# Tuning a helical minibinder against Ltp1p

The starting design is a minibinder of 64 residues that lays two helices against Ltp1p from Rhizophagus irregularis. Every structure and every effect on binding described here is computed, not measured.

Target sequence: MSEKINVLFVCLGNICRSPMAEAVFAHTVKKKGLESQFRIDSAGTAGFHVGASSDYRSAQTCKQYGIIIDHYARQVVTQDFGEFDYILCMDKSNLADLKDIQPKGSKAINILIFKLNYLVNMIPKENI

Starting binder sequence: DEEEEIAELEELQEEIDRLLDLANAEEDPDDQFNGPLTVMDTTVERMLEIREAARERRARRARQ

Co-folded model of the target and the binder:
């Protein structure tokens, strides 16, 4: 059985934290030889940056470690709650926003806080 | 069993929190990606274990 594990990383604007987390997670999965077992994406709780490429500094930081961010910002949609096995947000504000978006009857327990503060210190704080 | 799934997710959250706390406390500019890579590695392994536990529960139910 080759059921995929579907993982969504979420932050506010989907240009810094969540695309970086997505790229690092995908890199880890690839290094383990497990890319066929995972479906990985990221999204934002707000639409301010929809269609934008990832933050230049986030992309440059990842590139220094051989990790390429290739993601254009999108907003979380209600279908995401049914599609993804894990929704990993970056802070309590993201969590609150996700609970407001979450449709009635979706899995309430699949949203986890994945506070990646360590990577945030590598990026200008106004973008987090 | 939903109770087992909830417990697995709560344990995953707690493990992620512990690893991130350790990584965030260690501010080494020469090793900025090591902490996050360790957290990601462990998270991948835990998700695989949770999937295998779910498969075992389904198999156990099928034998009844």
């Amino acid at each position: 059985m080759s059921e995929k594990i579907n993982v969504l990383f979420v932050c506010l604007g989907n240009i810094c934290r969540s695309p970086m987390a997505e790229a690092v997670f995908a890199h880890t999965v690839k290094k383990k030889g497990l890319e066929s077992q995972f479906r990985i994406d990221s999204a934002g709780t707000a639409g301010f940056h929809v269609g934008a490429s990832s933050d230049y500094r986030s992309a440059q930081t990842c590139k220094q470690y051989g990790i390429i961010i290739d993601h254009y910002a999108r907003q979380v949609v209600t279908q995401d709650f049914g599609e993804f096995d894990y929704i990993l947000c970056m802070d309590k504000s993201n969590l609150a926003d996700l609970k407001d978006i979450q449709p009635k009857g979706s899995k309430a327990i699949n949203i986890l806080i994945f506070k990646l503060n360590y990577l945030v210190n590598m990026i200008p704080k106004e973008n987090i | 069993d939903e109770e087992e799934e909830i417990a697995e997710l709560e344990e995953l959250q707690e493990e992620i929190d512990r690893l991130l706390d350790l990584a965030n406390a260690e501010e080494d500019p020469d090793d900025q990606f090591n902490g996050p890579l360790t957290v990601m590695d462990t998270t991948v392994e835990r998700m695989l274990e949770i999937r295998e536990a779910a498969r075992e529960r389904r198999a156990r139910r099928a034998r009844q």

The binder's second helix covers a largely hydrophobic face of the target. Its Met40, Val44 and Met47 gather around target Phe25, with Phe33 at one end of the row and Arg51 at the other. Alongside, binder Asp41 and Glu45 form salt bridges with target Lys32. The first helix follows the target's strand and loop from Ile109 to Asn117, where binder Gln13 hydrogen-bonds to the backbone of target Ile113.

All substitutions are in the binder, and each mutant is made from, and compared with, the best design so far.

## 1. Arg58→Lys

Arg58, late in the second helix, only grazes target Met1. With lysine, predicted binding is about the same, and the starting design stands. The new side chain finds no steady partner, so this exchange of positive charges probably lies too far out to matter.

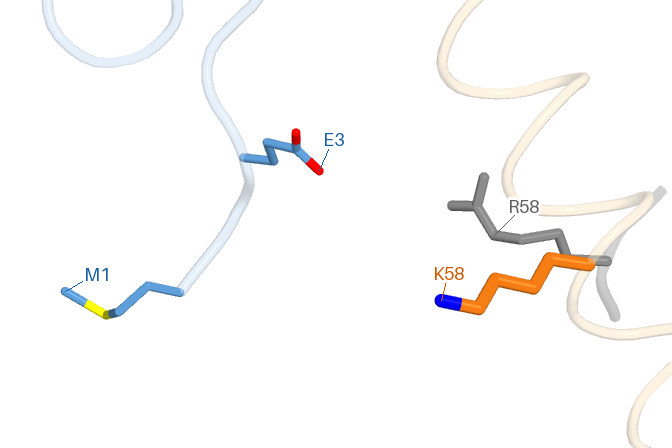
Arg58→Lys near target Met1 and Glu3, with the old side chain in gray, the new one in orange and target residues in blue. Dashes in these pictures mark polar contacts in a single prediction; only those that persist from model to model count as bonds in the text.

## 2. Arg58→Phe

The same arginine, at the edge of target Met1, now becomes aromatic. The model sees no real difference, and arginine stays. Phe58 does rest against Met1, and binder Pro36 picks up target Leu116, but these additions apparently contribute little.

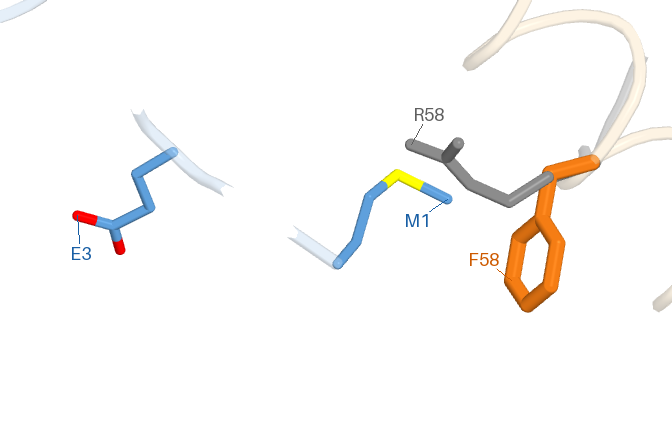
Arg58→Phe beside target Met1 and Glu3.

## 3. Met47→Lys

Met47, on the second helix, sits among target Ile5, Val7, Phe25, Phe38 and Tyr86. Lysine brings a large predicted loss and is dropped. The model can no longer place the binder reliably. Lysine is about as long and flexible as methionine, so the likely problem is burying its charge among hydrophobic side chains.

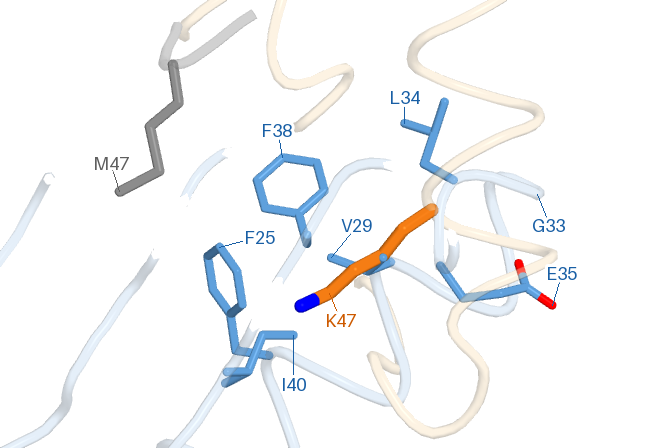
Met47→Lys laid onto the earlier design's pose, with target residues including Phe25, Val29, Leu34 and Phe38.

## 4. Val44→Arg

One turn earlier, Val44 lies against target Phe25, Val29, Lys32 and Phe38. This mutant is far less likely to bind, by the model, so valine remains. There is no trustworthy pose to inspect, but a long, charged side chain presumably suits neither the hydrophobic patch nor the positive Lys32 at its rim.

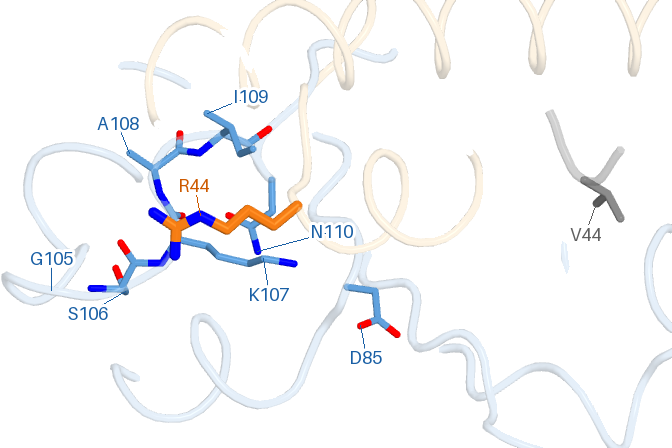
Val44→Arg superimposed on the earlier design's pose, with target Asp85 and the stretch from Gly105 to Asn110.

## 5. Ile16→Met + Ala23→Glu + Arg55→Pro

In the first helix, Ile16 contacts target Phe114 and Ala23 brushes Tyr118. In the second, Arg55 skims the target's first three residues. Predicted binding is weaker, and none of the three is kept.

Met16 reaches target Leu112 as well as Phe114, and binder Glu2 gains a salt bridge to target Lys107, while Glu23 and Pro55 hold no lasting contact. Proline within a helix is a reasonable suspect because it interrupts backbone hydrogen bonding, though its effect is not isolated.

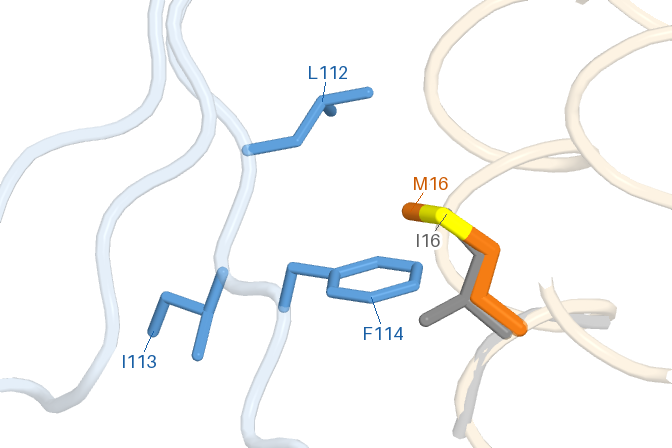
Ile16→Met with target Leu112, Ile113 and Phe114.

## 6. Asn24→Arg + Gln32→Tyr + Val44→Tyr

Asn24, in the first helix, meets target Asn117. In the second, Gln32 grazes target Tyr118 and Met122, and Val44 occupies the patch by Phe25 and Phe38. The combination is expected to hurt and is set aside.

Arg24 loses its hold on the target, and Tyr32 only brushes Asn121. Tyr44 extends to target Thr28 and Leu34, and binder Arg55 pairs with target Glu3, but both salt bridges to target Lys32 disappear. The bulky ring may displace that lysine, although the other substitutions could share the blame.

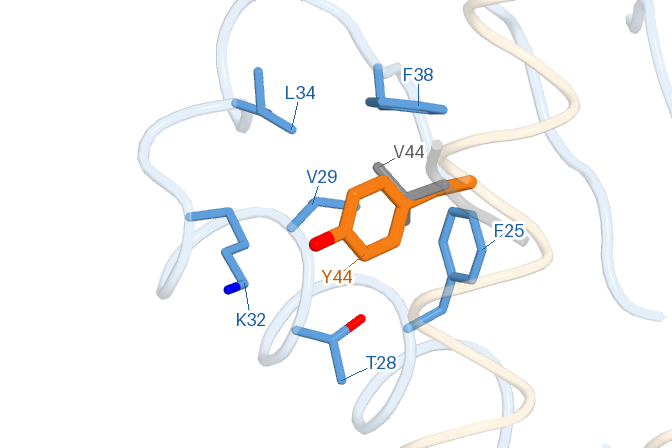
Val44→Tyr among target Phe25, Thr28, Val29, Lys32, Leu34 and Phe38.

## 7. Leu9→Trp + Phe33→Thr + Met40→Ser

Leu9, in the first helix, touches target Tyr86 and Ile109. Phe33 lies against target Val24, Tyr65, Ile67 and Met122, and Met40 fills a target pocket of Phe9, Ala21, Val24, Phe25, Thr28 and Phe114. The result is a large predicted loss, and the mutant is discarded.

No dependable arrangement of the complex emerges. Shrinking two hydrophobic side chains to small polar ones probably leaves their sites underfilled, and tryptophan may crowd its own, but the effects cannot be separated.

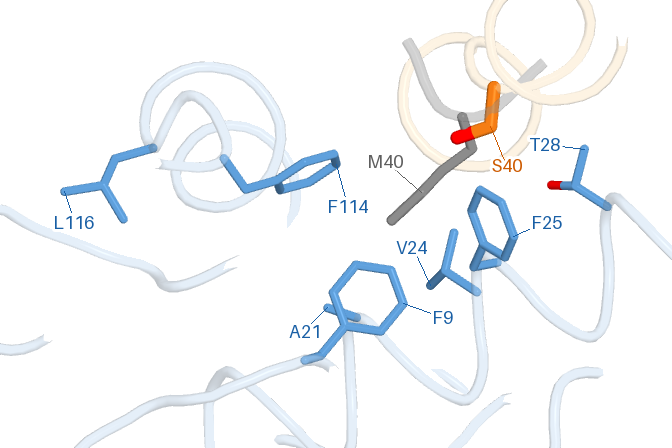
Met40→Ser with target Phe9, Ala21, Val24, Phe25, Thr28, Phe114 and Leu116.

## 8. Phe33→Met

Phe33, early in the second helix, now changes alone in its site between target Val24, Tyr65, Ile67 and Met122. This is a predicted gain, and the mutant becomes the best design so far.

Methionine keeps the same partners, and the backbone of neighboring binder Gln32 gains a hydrogen bond to target Tyr65. A flexible hydrophobic chain may fit here more easily than a rigid ring, letting the backbone settle.

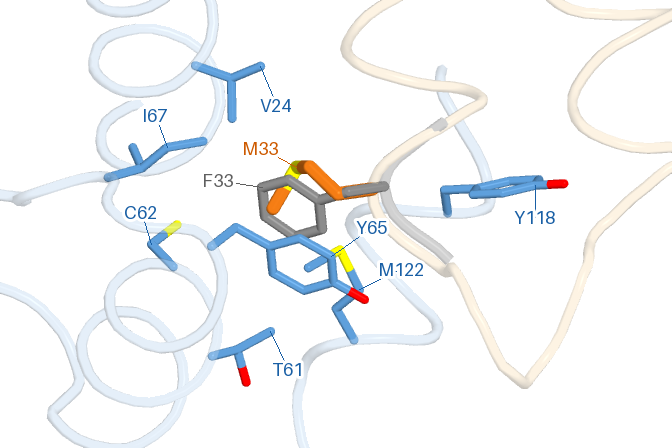
Phe33→Met with target residues including Val24, Tyr65, Ile67 and Met122.

## 9. Ala23→Val

Ala23, late in the first helix, makes only glancing contact with target Tyr118. Valine leaves predicted binding essentially unchanged and is not adopted. It leans on Tyr118 and hydrogen-bonds to it through its backbone, so the contacts alone do not explain the lack of benefit.

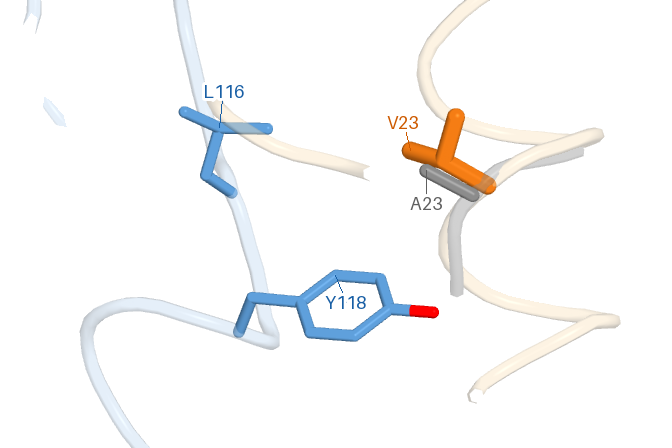
Ala23→Val next to target Leu116 and Tyr118.

## 10. Leu9→Ile

Leu9 rests on target Tyr86 and Ile109. Its isomer is about as likely to bind, by the model, so the best design so far is unchanged. Ile9 keeps Tyr86 and trades target Ile109 for Asn110 and Leu112, while binder Arg55 forms a salt bridge with target Glu3. The two side chains seem to cover this surface comparably well.

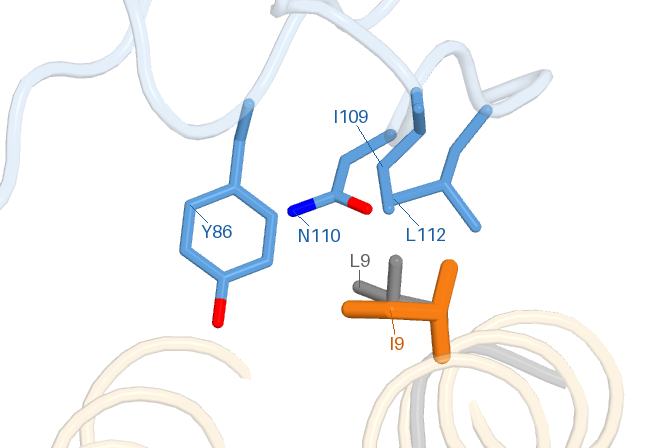
Leu9→Ile against target Tyr86, Ile109, Asn110 and Leu112.

## 11. Met40→Lys

Met40 reaches into the pocket lined by target Phe9, Phe25 and Phe114. Predicted binding is far weaker with lysine, and methionine is retained. The binder's placement becomes uncertain, as it does with lysine at position 47. The likely cost is taking a charge out of water with no acidic partner in the pocket.

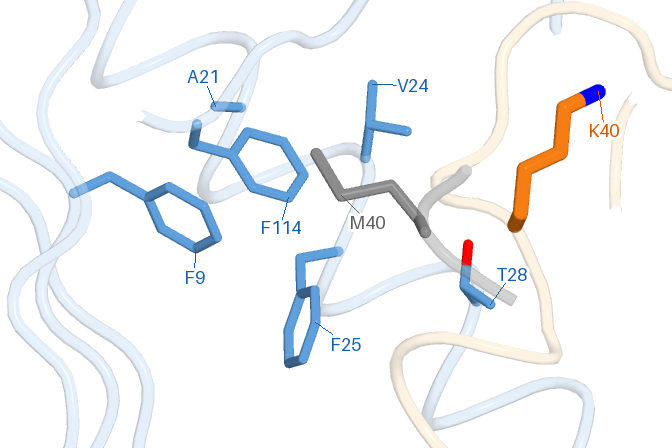
Met40→Lys with target Phe9, Ala21, Val24, Phe25, Thr28 and Phe114.

## 12. Leu48→Ile + Ile50→Leu + Arg51→Ile

Farther along the second helix, Leu48 touches target Phe38 and Ile50 grazes Tyr86. Arg51 lies on target Ile5 and hydrogen-bonds to Gln37 and the backbone of Glu3. Together the substitutions give a predicted loss and are left behind.

Ile48 adds target Ile5, Leu50 stays marginal, and Ile51 touches target Ile5 and Asp85. Binder Met47 shifts from target Ile5 toward Leu88. Losing arginine's hydrogen bonds is a plausible cause, even though binder Arg55 takes over the one to Glu3, but the rearranged packing could matter too.

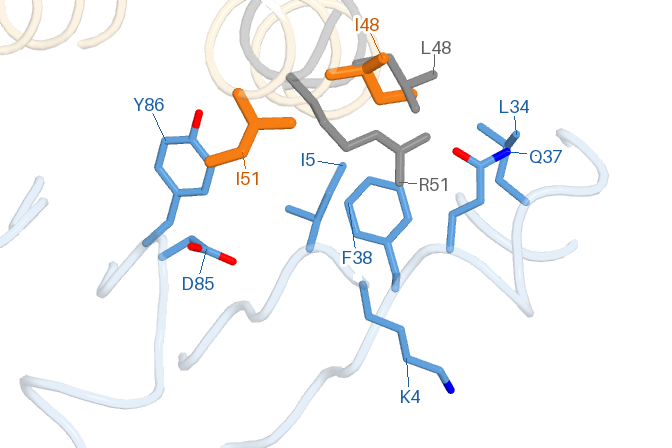
Arg51→Ile and Leu48→Ile with target residues including Ile5, Gln37, Phe38 and Asp85.

## 13. Met40→Glu

Met40, enclosed by target Val24, Phe25, Phe114 and their neighbors, now takes a negative charge. This is expected to hurt badly and is not kept. Again the model finds no convincing way to seat the binder. Since charges of both signs fare poorly, the pocket most likely needs a nonpolar occupant.

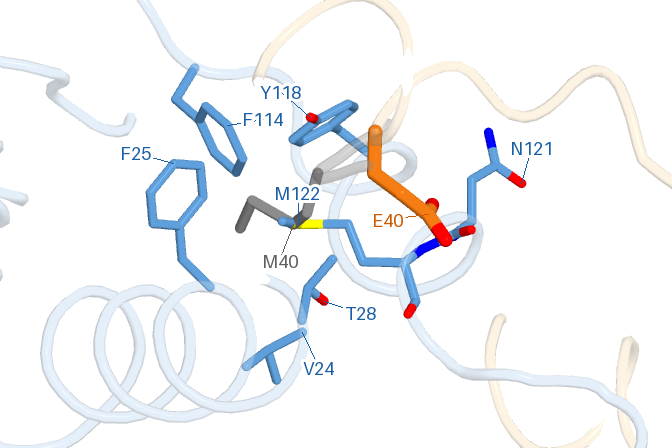
Met40→Glu with target residues including Val24, Phe25, Thr28 and Phe114.

## 14. Leu9→Ile + Pro36→Leu + Asp41→Glu

Leu9 contacts target Tyr86 and Ile109. In the second helix, Pro36 touches target Tyr118, and Asp41 forms its salt bridge with Lys32. Predicted binding is much stronger, and all three substitutions join Met33 in the best design so far.

Leu36 spans target Val24, Phe114 and Leu116, extending the hydrophobic contact beside binder Met40. Ile9 meets target Tyr86, Asn110 and Leu112, and Glu41 lies along target Thr28 and Lys32 without the salt bridge. Binder Asn24 and Asp30 gain hydrogen bonds to the target's Lys115 backbone and Tyr65, respectively, and binder Thr43 reaches target Phe25. A few contacts go, including the bond from binder Gln32 to Tyr65.

Leu36 is the most tempting explanation, since it adds nonpolar surface and removes a proline from a helix, and Ile9 alone is neutral. Still, Glu41 or the combination may contribute.

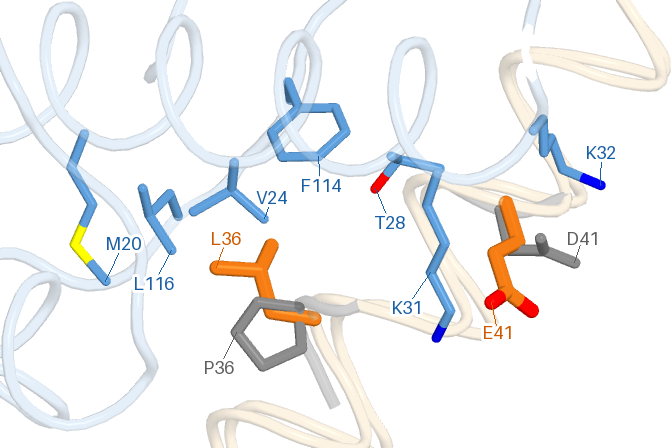
Pro36→Leu and Asp41→Glu with target residues including Val24, Thr28, Lys32, Phe114 and Leu116.

## 15. Gln13→Glu + Pro29→Met + Glu41→Gln

Gln13 touches target Leu112 and bonds to the Ile113 backbone. Pro29, near the start of the second helix, brushes target Tyr65, and Glu41 lies along Thr28 and Lys32. The prediction hardly moves, and the mutant is not taken forward.

Glu13 preserves glutamine's contacts, Met29 reaches target Asn121, and Gln41 retains Lys32. Unless opposing effects cancel, a negative charge at binder position 41 seems dispensable.

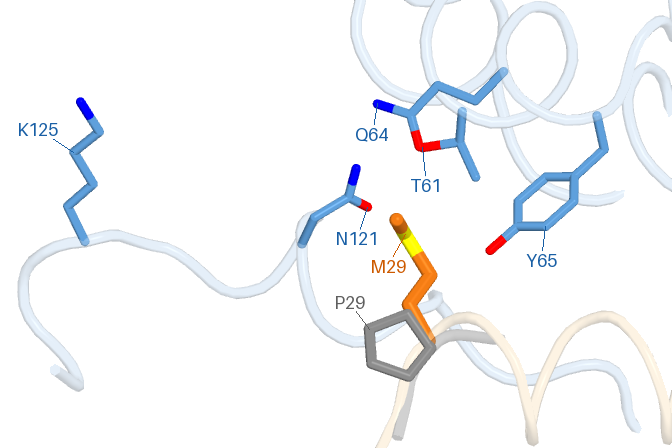
Pro29→Met near target Thr61, Gln64, Tyr65, Asn121 and Lys125.

## 16. Leu12→Tyr

Leu12, in the first helix, now contacts only target Leu112. Tyrosine yields neither a predicted gain nor a loss, so leucine stays. The ring keeps that same partner, while binder Met47 loses touch with target Phe25. There appears to be room for a larger side chain here, but little for it to engage.

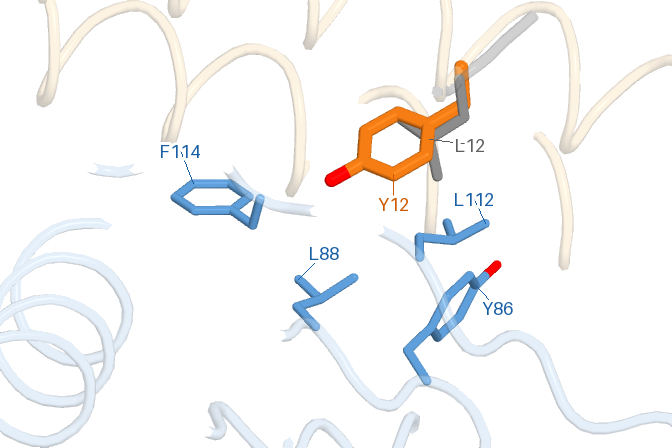
Leu12→Tyr with target Tyr86, Leu88, Leu112 and Phe114.

## 17. Pro29→Lys

Pro29 sits just within reach of target Tyr65. Predicted binding holds level with lysine, and proline remains. Lys29 makes a hydrogen bond to target Gln64, but at the rim of an interface such a bond probably does little more than replace one to water.

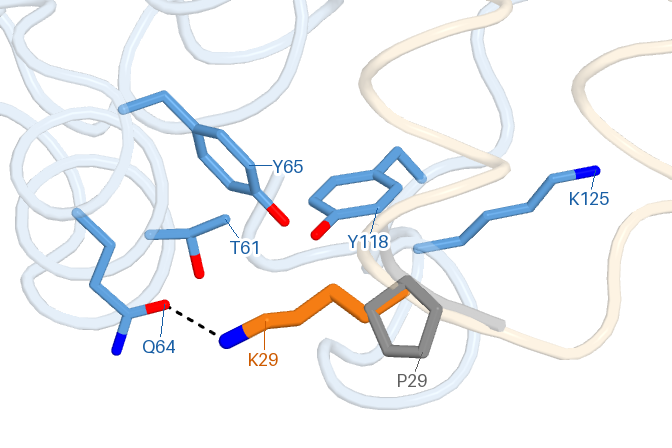
Pro29→Lys near target Thr61, Gln64, Tyr65, Tyr118 and Lys125.

## 18. Leu12→Phe + Leu20→Arg + Asp30→Pro

On the first helix, Leu12 touches target Leu112, and Leu20 lies against Phe114 and Lys115. On the second, Asp30 hydrogen-bonds to target Tyr65. By the model, this mutant is much less likely to bind, and it is rejected.

Phe12 adds target Tyr86. Arg20 bonds to the target's Lys115 backbone and reaches Leu116 but leaves Phe114, and Pro30 gives up the bond to Tyr65. Binder Leu36 also comes off Phe114, and binder Asn24 loses its bond to Lys115. Because position 12 tolerates tyrosine, suspicion falls on Arg20 and Pro30, perhaps through uncovering Phe114 and releasing Tyr65, though neither is tested alone.

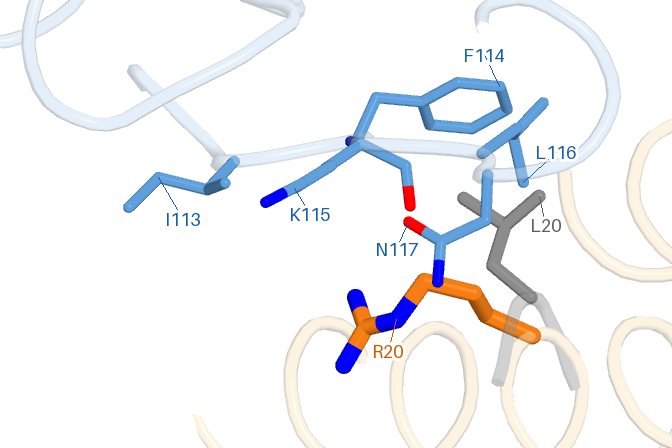
Leu20→Arg along target Ile113, Phe114, Lys115, Leu116 and Asn117.

## 19. Pro29→Glu

Pro29, with its slight contact to target Tyr65, is exchanged for an acid. The predicted effect is neutral, and the substitution is not carried forward. Glu29 merely skims target Thr61, Gln64 and Tyr65. With either charge tolerated, and methionine too in a combined mutant, this position seems to contribute little.

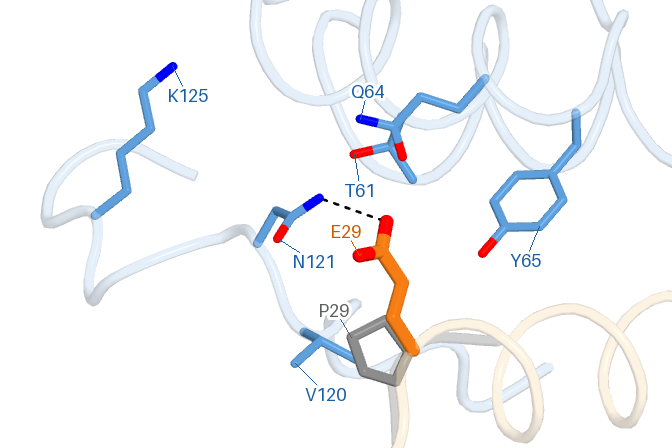
Pro29→Glu with target residues including Thr61, Gln64 and Tyr65.

## The resulting design

The best design overall is mutant 14, which differs from the start by Leu9→Ile + Phe33→Met + Pro36→Leu + Asp41→Glu. Its predicted binding is far stronger than the starting design's, and the model is confident in its interface.

Final binder sequence: DEEEEIAEIEELQEEIDRLLDLANAEEDPDDQMNGLLTVMETTVERMLEIREAARERRARRARQ

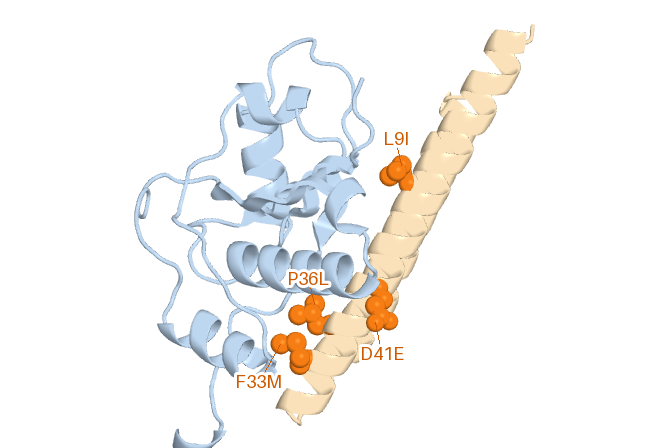
The whole final complex, with the target in pale blue, the binder in pale orange and the side chains that differ from the start as orange spheres.

## What this target wants from a binder

The predictions favor an unbroken hydrophobic stripe along the binder's second helix. Met40 fills the pocket between target Phe9, Phe25 and Phe114, the compact Val44 sits by target Phe25 and Phe38, and Met47 reaches target Ile5, Val7 and Tyr86. Methionine is preferred to phenylalanine at position 33, and the largest predicted gain comes with a set of substitutions that puts Leu36 over target Val24, Phe114 and Leu116. The first helix supports this with aliphatic side chains at positions 9, 12, 16 and 20, covering target Leu112 and Phe114.

Around that core, the favored design keeps polar partners. Binder Gln13 and Asn24 bond to the target backbone, Asp30 to target Tyr65, Glu45 to target Lys32, and Arg51 to target Glu3 and Gln37, although their individual worth is not isolated. Extra contacts from binder positions 23, 29 and 58 bring no predicted benefit.

Above all, the predictions argue against charged side chains at positions 40, 44 and 47, where every one tried gives a large predicted loss. More tentatively, because the evidence comes from combined substitutions, they disfavor small polar residues at 33 and 40, a bulky ring at 44, arginine at 20, removal of Arg51, and new prolines in the second helix.